An arginine on a strand of UDP-N-acetylglucosamine kinase from Listeria marks the site studied here, among aliphatic side chains, acidic residues and short loops. The binder is a nanobody of 113 residues, numbered sequentially along its chain, as is the target. Nothing here is measured: structures and effects on binding alike are computational predictions.

Target sequence: MIQLDTKSRFSSNGVYTTTRRQLHEDIARHFLSGAQSQGMIAIILGGGSGAGKTSVATDIIGTKGFVVVDSDAIKEHIPEYSKFMQQHISTASDLVHEESTDIAKNLLHTAIQSRLSLIYDGTFANHNKYKRLISQLKQKQYTIQLIIIDVDISVAKRRVKARFAENQRYVPEEVVQKTNSAVAKNFIALKDSVDEYLILDNSLNGTSPTIIARKDKGCPPIVFNDYAYHFFLKKGRQF

Starting nanobody: DVQLQASGGGSVQAGGSLRLSCVASQNIYRLPFMGWYRQVPGSQRERVALIMLNYKSYAGSVEGRFTISRDNAKNSIYLQMNNLKPEDSAVYYCRAILGQSYWGQGTQVTVSS

Modelled complex:
Amino acid sequence: MIQLDTKSRFSSNGVYTTTRRQLHEDIARHFLSGAQSQGMIAIILGGGSGAGKTSVATDIIGTKGFVVVDSDAIKEHIPEYSKFMQQHISTASDLVHEESTDIAKNLLHTAIQSRLSLIYDGTFANHNKYKRLISQLKQKQYTIQLIIIDVDISVAKRRVKARFAENQRYVPEEVVQKTNSAVAKNFIALKDSVDEYLILDNSLNGTSPTIIARKDKGCPPIVFNDYAYHFFLKKGRQF
Amino acid sequence: DVQLQASGGGSVQAGGSLRLSCVASQNIYRLPFMGWYRQVPGSQRERVALIMLNYKSYAGSVEGRFTISRDNAKNSIYLQMNNLKPEDSAVYYCRAILGQSYWGQGTQVTVSS
């Protein structure tokens, strides 16, 4: 049983303590530093656990000049997370999850109000959340790029299992599978709401992703791998 | 496999301009991530400009002076370099990422003071 997560510990009725709010602002300042106000692009990443979104963001795109909104990265800045990991607490990520999510929401809001270019590093699996995000970005006249990193579900499961063996971060296989399918379902629902999209296959270890499909602003989409594209869409229809 | 051919380097005085070209062996619409990098002897290659779909980004040291562009009909990307400084002297490379990184041959840019 998890006794208290950090949100329960440091907030009451949804309001964090004064010192904890100061921590949140310091964390947000870190992620806001170096961001650019020109260009006004929002890159929304899609893909569940095991897809490889972080390597695409850091190794291919590069994060310099962007506010990176990533609740998992935010967890590393919550002091209790380091303590839980040093104590080998297997639920460390869960214990800070709600607080990291609250920090990410505030960071996103600040980035949008300040018209800063951003990378939203979530899964793209939650329809209502992403419909609302896209609406907010459109209201501020952002150019919205959706980059989906797709992965064979068996590969995703193996990567998640290997990560657990290495660092004790547990993700149930049914969650991995459900999220993998939900990304495709949400793409089908929302693809016409974004300006541009790119679907990449990251199923091969040790290589950069390959292209499944792309759509540039003002152009019809082009499919480069018909089998992978139809298989991706099929996952979304069967979910 | 992608083959990239970079050209347009040369010598100019500080304040001058050069335009680099990179021609791809296949339709660059298939190459969502392309960019320009530069390297001085003894250093790692550094990214100068990236084009990703219609998004363009630049290293801070060249922002406002350099412009990356794409011409799909000519299967090319370009780097327009204005107000060149001696510290811009380097070998410039174009790069495409499709399953792996593909690099063009370098083209030397030399800016004299």

Initially, the nanobody's CDR1 lies against the target's Arg214 and Leu198, CDR2 meets Glu196 and Ile41, and CDR3 reaches Ser208. Every mutation is in the nanobody, and each mutant is compared with the parent sequence, the best design so far.

## Positions 28, 55 and 99

With tyrosine in place of Ile28, phenylalanine in place of Tyr55 and proline in place of Gly99, the mutant ranks far lower. No reliable pose emerges. In the parent, Tyr55 rests on the target's Ile41 and Gly99 forms a backbone hydrogen bond with its Ser208. Proline, lacking an amide hydrogen, may disrupt that pairing.

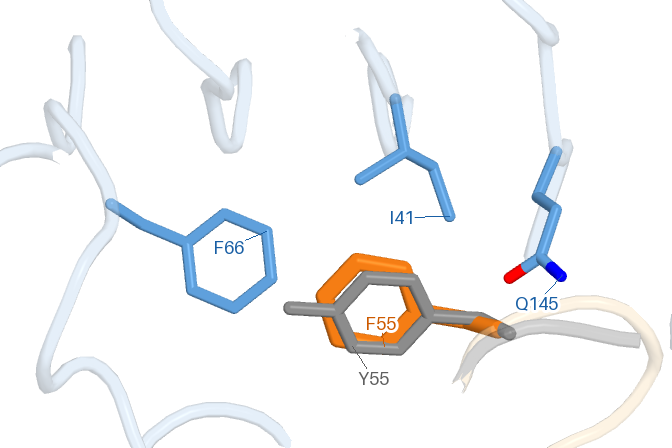
Phenylalanine (orange) in place of Tyr55 (gray), overlaid on the parent's pose near target Ile41, Phe66 and Gln145 (blue). In every panel, a dashed line is a polar contact in that particular model; only those that persist from model to model count as bonds in the text.

## Positions 31, 32 and 98

Phenylalanine in place of Leu31, isoleucine in place of Pro32 and asparagine in place of Leu98 together rank far higher. Phe31 gains a backbone hydrogen bond to target Arg214. Whereas Pro32 touched target Leu198, Ile32 lies against Leu200, Pro209 and Thr210. Asn98 replaces a marginal contact with packing on target Thr210 and a hydrogen bond to the Ile211 backbone. A nonpolar branch beside a small amide plausibly suits this mix of hydrocarbon and exposed main chain. All three mutations are carried forward.

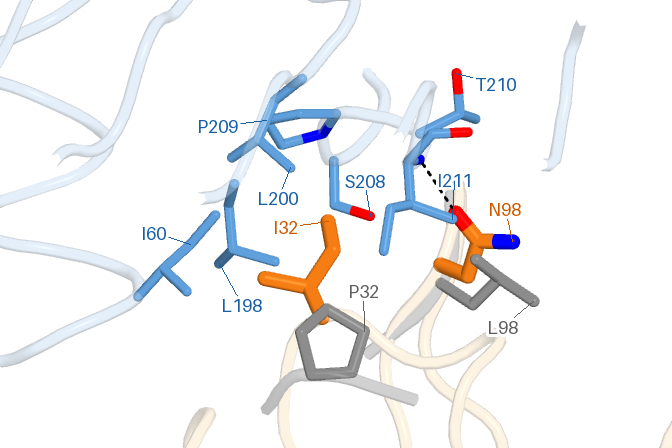
Isoleucine in place of Pro32 and asparagine in place of Leu98, with target Leu200, Pro209, Thr210 and Ile211.

## Positions 53 and 98

A mutant with isoleucine in place of Leu53 and glycine in place of Asn98 ranks far worse. Leu53 nestles against the target's Gln145, Glu196, Tyr197 and Leu198, while isoleucine, branching nearer the backbone, misses Tyr197. Glycine gives up the hydrogen bond to target Ile211.

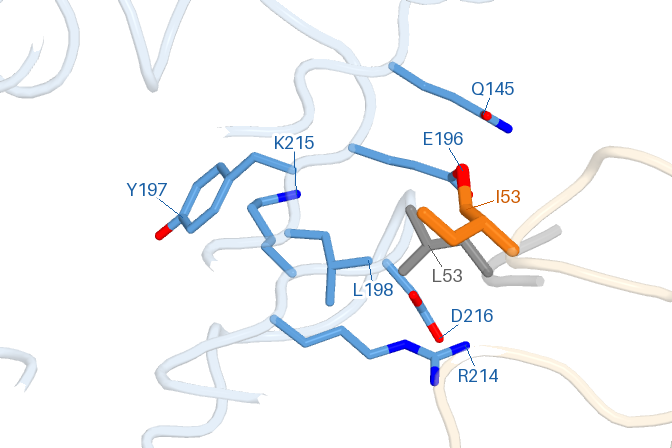
Isoleucine in place of Leu53, with target Gln145, Glu196, Tyr197 and Leu198.

## Positions 53, 97 and 98

Valine in place of Leu53, leucine in place of Ile97 and threonine in place of Asn98 greatly underperform in silico. The shorter valine retains only target Glu196, and threonine loses the bond to Ile211. These losses may outweigh the new packing of Leu97 on target Ile60 and Ser208.

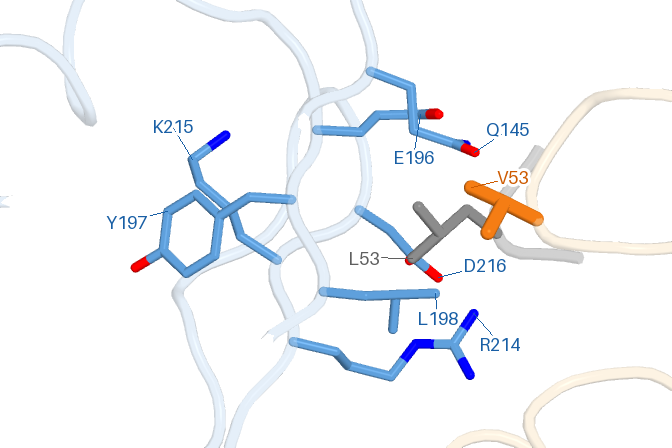
Valine in place of Leu53, with target Gln145, Glu196 and Leu198.

## Positions 29 and 53

Pairing lysine in place of Tyr29 with isoleucine in place of Leu53 is predicted to be very harmful. Lysine trades contact with target Ile222 for a salt bridge to Asp216, but Ile53 holds only Leu198. The nanobody's Phe31 and Arg47 also lose hydrogen bonds.

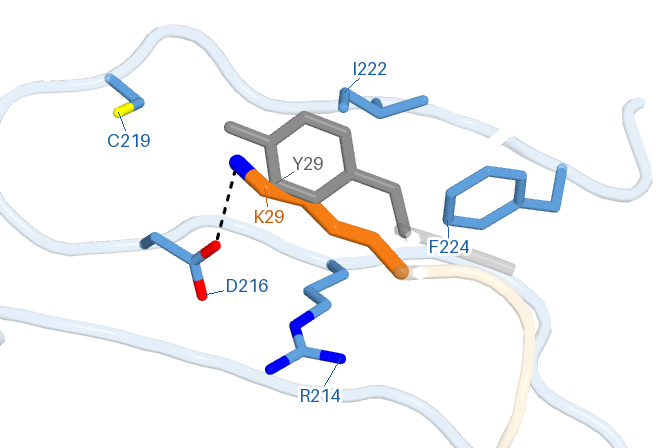
Lysine in place of Tyr29, with target Arg214, Asp216 and Ile222.

## Positions 30 and 99

Proline in place of Arg30 and leucine in place of Gly99 rank far lower, leaving the pose uncertain. In the parent, Arg30 lies on target Phe224 and Gly99 pairs with the backbone of Ser208 and Pro209. Proline could distort CDR1, or leucine could crowd that close approach.

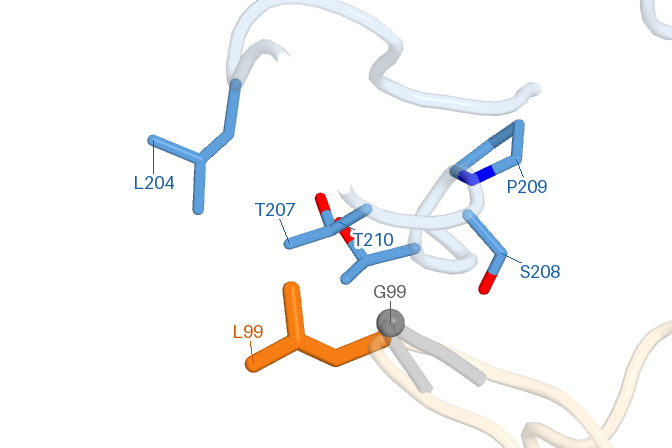
Leucine in place of Gly99, overlaid on the parent's pose near target Ser208 and Pro209.

## Positions 29 and 54

With leucine in place of Tyr29 and serine in place of Asn54, the mutant ranks better. Leucine keeps the packing and backbone bond to target Arg214 but loses Ile222. Serine keeps the hydrogen bonds to target Glu196 while shedding packing there. Smaller residues seem sufficient, although the contacts do not explain the gain. Both mutations join the parent sequence.

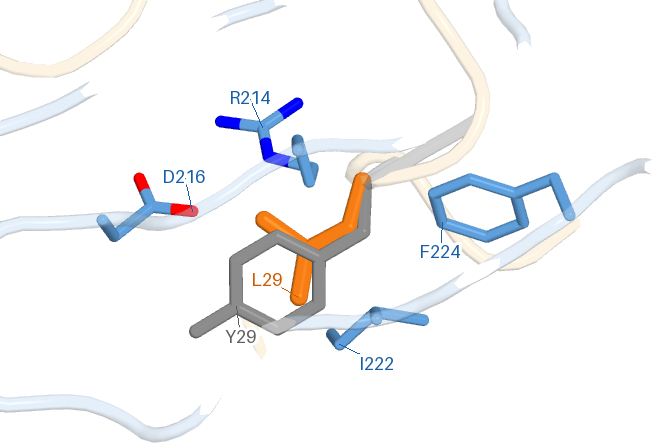
Leucine in place of Tyr29, with target Arg214 and Ile222.

## Positions 53, 55 and 99

Glycine in place of Leu53, tryptophan in place of Tyr55 and serine in place of Gly99 give what is expected to be a much weaker binder. Tryptophan shifts from target Ile41 to Ile43 and Ile61, keeping Phe66. Glycine largely vacates leucine's niche, and Ser99 loses the backbone pairing with target Ser208 and Pro209.

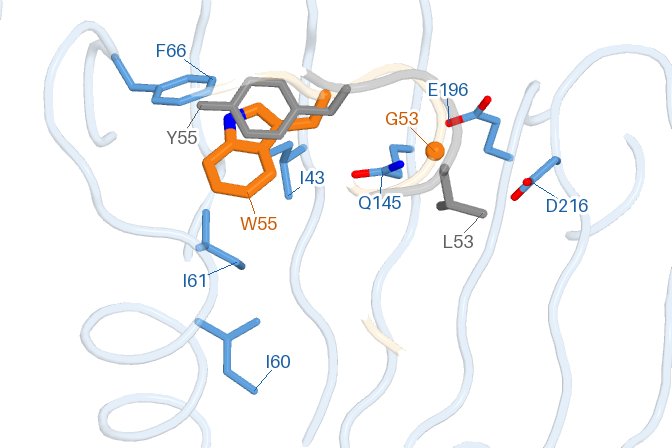
Tryptophan in place of Tyr55 and glycine in place of Leu53, with target Ile43, Ile61, Phe66 and Glu196.

## Positions 30, 53 and 98

The mutant carrying glycine in place of Arg30, isoleucine in place of Leu53 and arginine in place of Asn98 ranks far worse. Gly30 only grazes target Phe224, and Ile53 reaches Asp216 but again misses Tyr197. Arg98 still touches target Thr210, without asparagine's bond to Ile211.

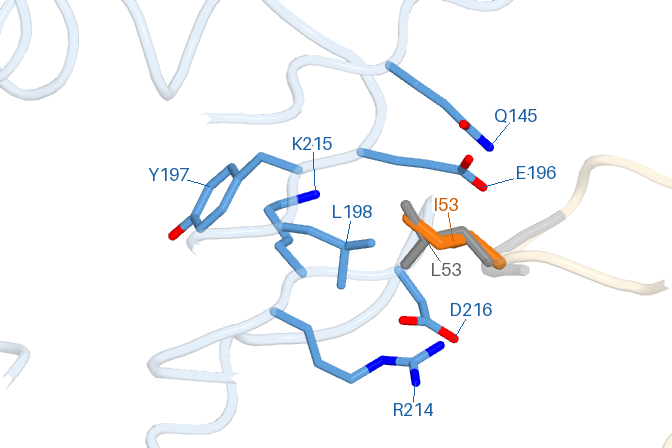
Isoleucine in place of Leu53, with target Tyr197, Leu198 and Asp216.

## Positions 54 and 99

Arginine in place of Ser54 and glutamate in place of Gly99 are predicted to be strongly harmful. Arginine loses serine's side-chain bond to target Glu196 and approaches Lys217, which probably repels it. Glu99 keeps backbone pairing with target Ser208 but not Pro209.

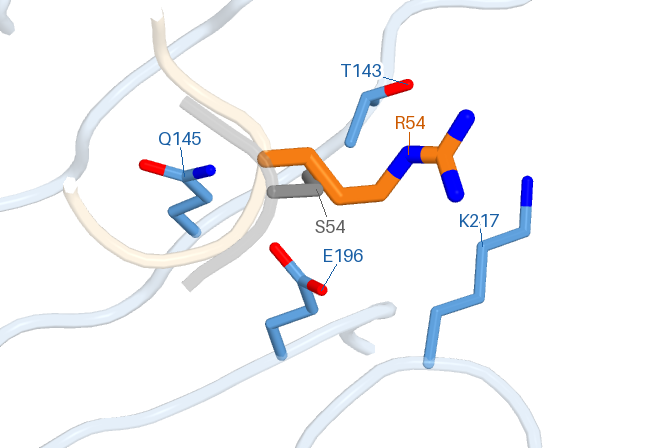
Arginine in place of Ser54, with target Glu196 and Lys217.

## Positions 29, 32 and 55

Tyrosine in place of Leu29, leucine in place of Ile32 and asparagine in place of Tyr55 rank lower. Tyr29 adds packing on target Asp216 and Ile222, but Leu32 moves from Pro209 and Thr210 to Ile60 and Ile211. Asn55 exchanges target Phe66 for a hydrogen bond to Gln145, perhaps a poor return for nonpolar contact.

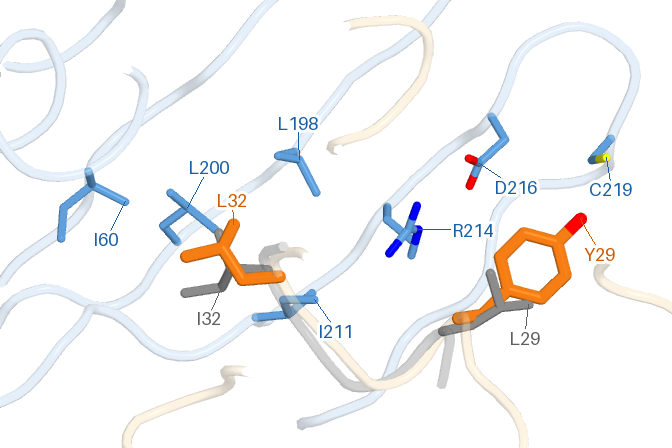
Tyrosine in place of Leu29 and leucine in place of Ile32, with target Ile60, Leu200, Ile211 and Arg214.

## Positions 50 and 100

Isoleucine in place of Leu50 and histidine in place of Gln100 are predicted to be harmless, leaving the rank about level and the parent unchanged. Either residue at position 50 merely brushes the target. Histidine loses a backbone bond to target Ser208, which appears dispensable.

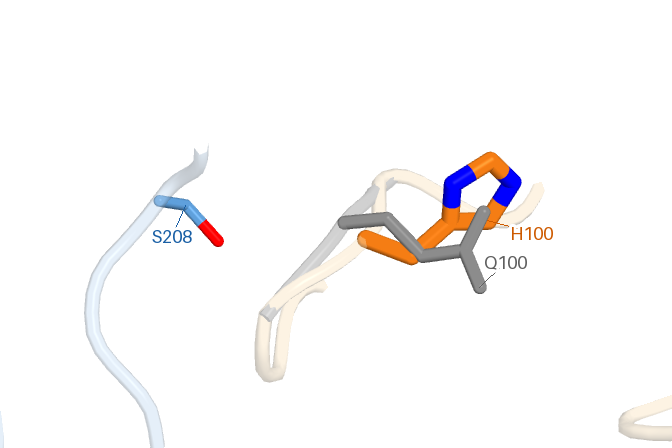
Histidine in place of Gln100, with target Ser208.

## Positions 29, 54 and 99

With glutamine in place of Leu29, threonine in place of Ser54 and serine in place of Gly99, the mutant ranks far lower. Gln29 adds a hydrogen bond to target Asp216, Thr54 adds packing on Ile41 and Thr143, and Ser99 keeps the main-chain pairing. The cost may be indirect, since the nanobody's Ile32 and Asn98 both leave target Thr210.

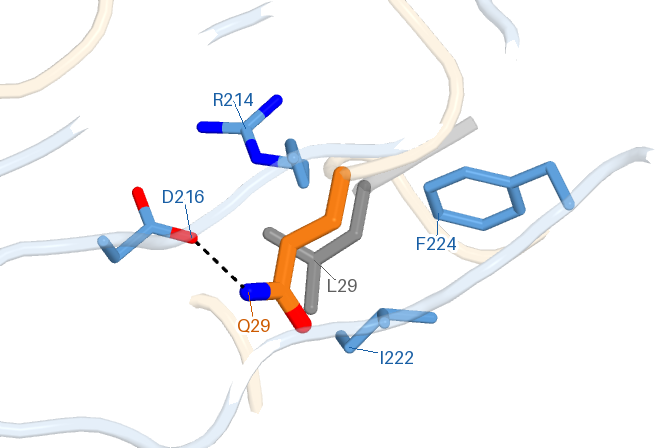
Glutamine in place of Leu29, with target Arg214 and Asp216.

## Positions 53 and 99

Glutamate in place of Leu53 and arginine in place of Gly99 underperform badly in silico. Glutamate leaves target Tyr197 and Leu198 and sits near Glu196 and Asp216, where like charges should repel. Arg99 keeps its backbone pairing and adds contact with target Leu204, Thr207 and Thr210, while the nanobody's Ile32 loses Thr210.

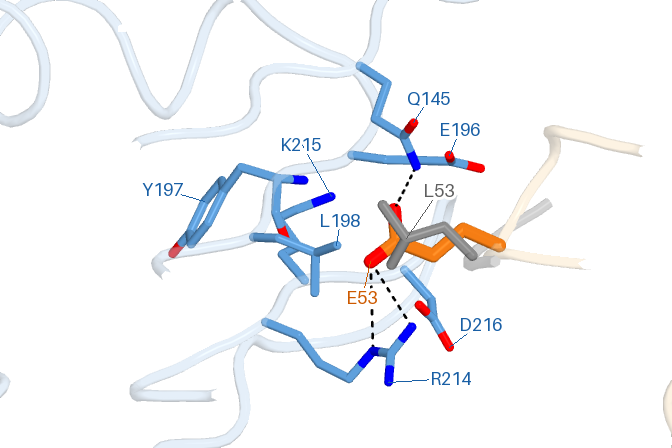
Glutamate in place of Leu53, with target Glu196, Leu198 and Asp216.

## Positions 53, 98 and 99

Methionine in place of Leu53, glutamine in place of Asn98 and serine in place of Gly99 rank worse. Methionine preserves most of leucine's packing, except on target Tyr197. The longer amide of Gln98 misses the bond to target Ile211, and Ser99 pairs only with Ser208.

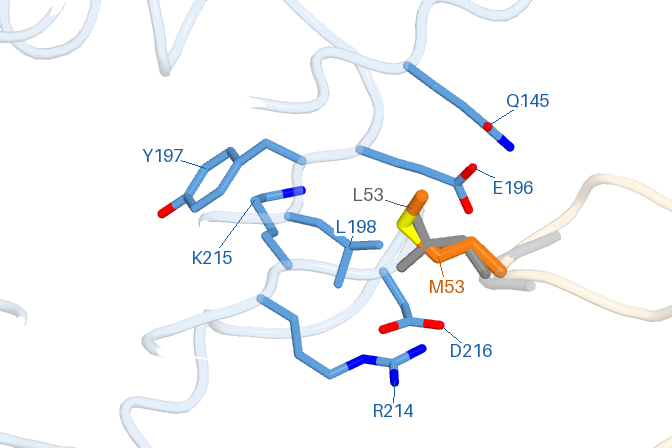
Methionine in place of Leu53, with target Gln145, Glu196, Tyr197 and Leu198.

## Positions 55, 57 and 97

Leucine in place of Tyr55, lysine in place of Ser57 and leucine in place of Ile97 rank higher. Leu55 maintains contact with target Ile41 and Phe66 without a ring. Ser57 had no stable partner, whereas lysine lies along target Phe66 and hydrogen-bonds to the backbone of Ile61, Gly62 and Lys64, whose carbonyls should suit its amine. Leu97 turns a marginal contact into packing on target Ile60 and Ser208. All three are kept, though their separate contributions are unknown.

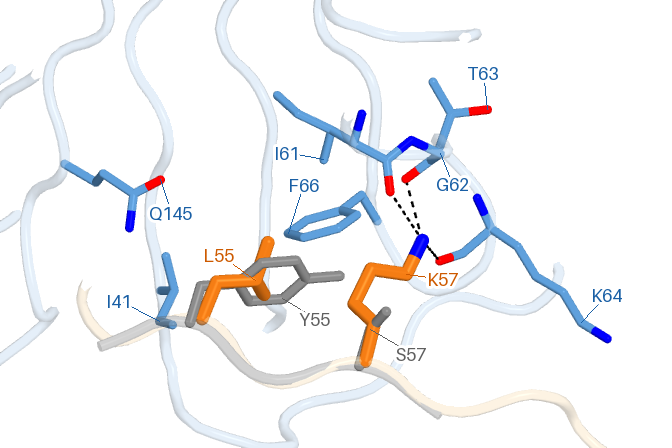
Leucine in place of Tyr55 and lysine in place of Ser57, with target Ile41, Ile61, Gly62, Lys64 and Phe66.

## What the predictions favor

This last mutant is the best overall, ranking far above the start with a confidently predicted interface.

Final nanobody: DVQLQASGGGSVQAGGSLRLSCVASQNILRFIFMGWYRQVPGSQRERVALIMLSLKKYAGSVEGRFTISRDNAKNSIYLQMNNLKPEDSAVYYCRALNGQSYWGQGTQVTVSS

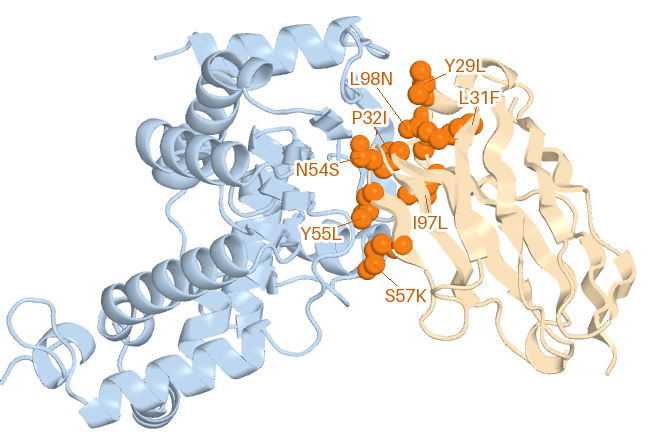
The final complex, with the target pale blue, the nanobody pale orange and side chains that differ from the start as orange spheres.

Because mutations came in groups, these preferences are inferences. The predictions favor aliphatic side chains on the target's nonpolar patches: the nanobody's Ile32 on Leu200, Pro209 and Thr210, its Leu53 on Tyr197 and Leu198, its Leu55 on Ile41 and Phe66, and its Leu97 on Ile60. The nanobody's Leu29 and Phe31 hold target Arg214 through backbone bonds.

Among polar contacts, they favor a small serine at position 54 for target Glu196, and asparagine at 98 and lysine at 57 for exposed target backbone. Glycine at 99 allows close pairing with target Ser208 and Pro209.

Every mutant replacing the nanobody's Leu53, Asn98 or Gly99 ranks lower, so the predictions favor keeping these residues, and avoiding negative charge at position 53 and positive charge at 54.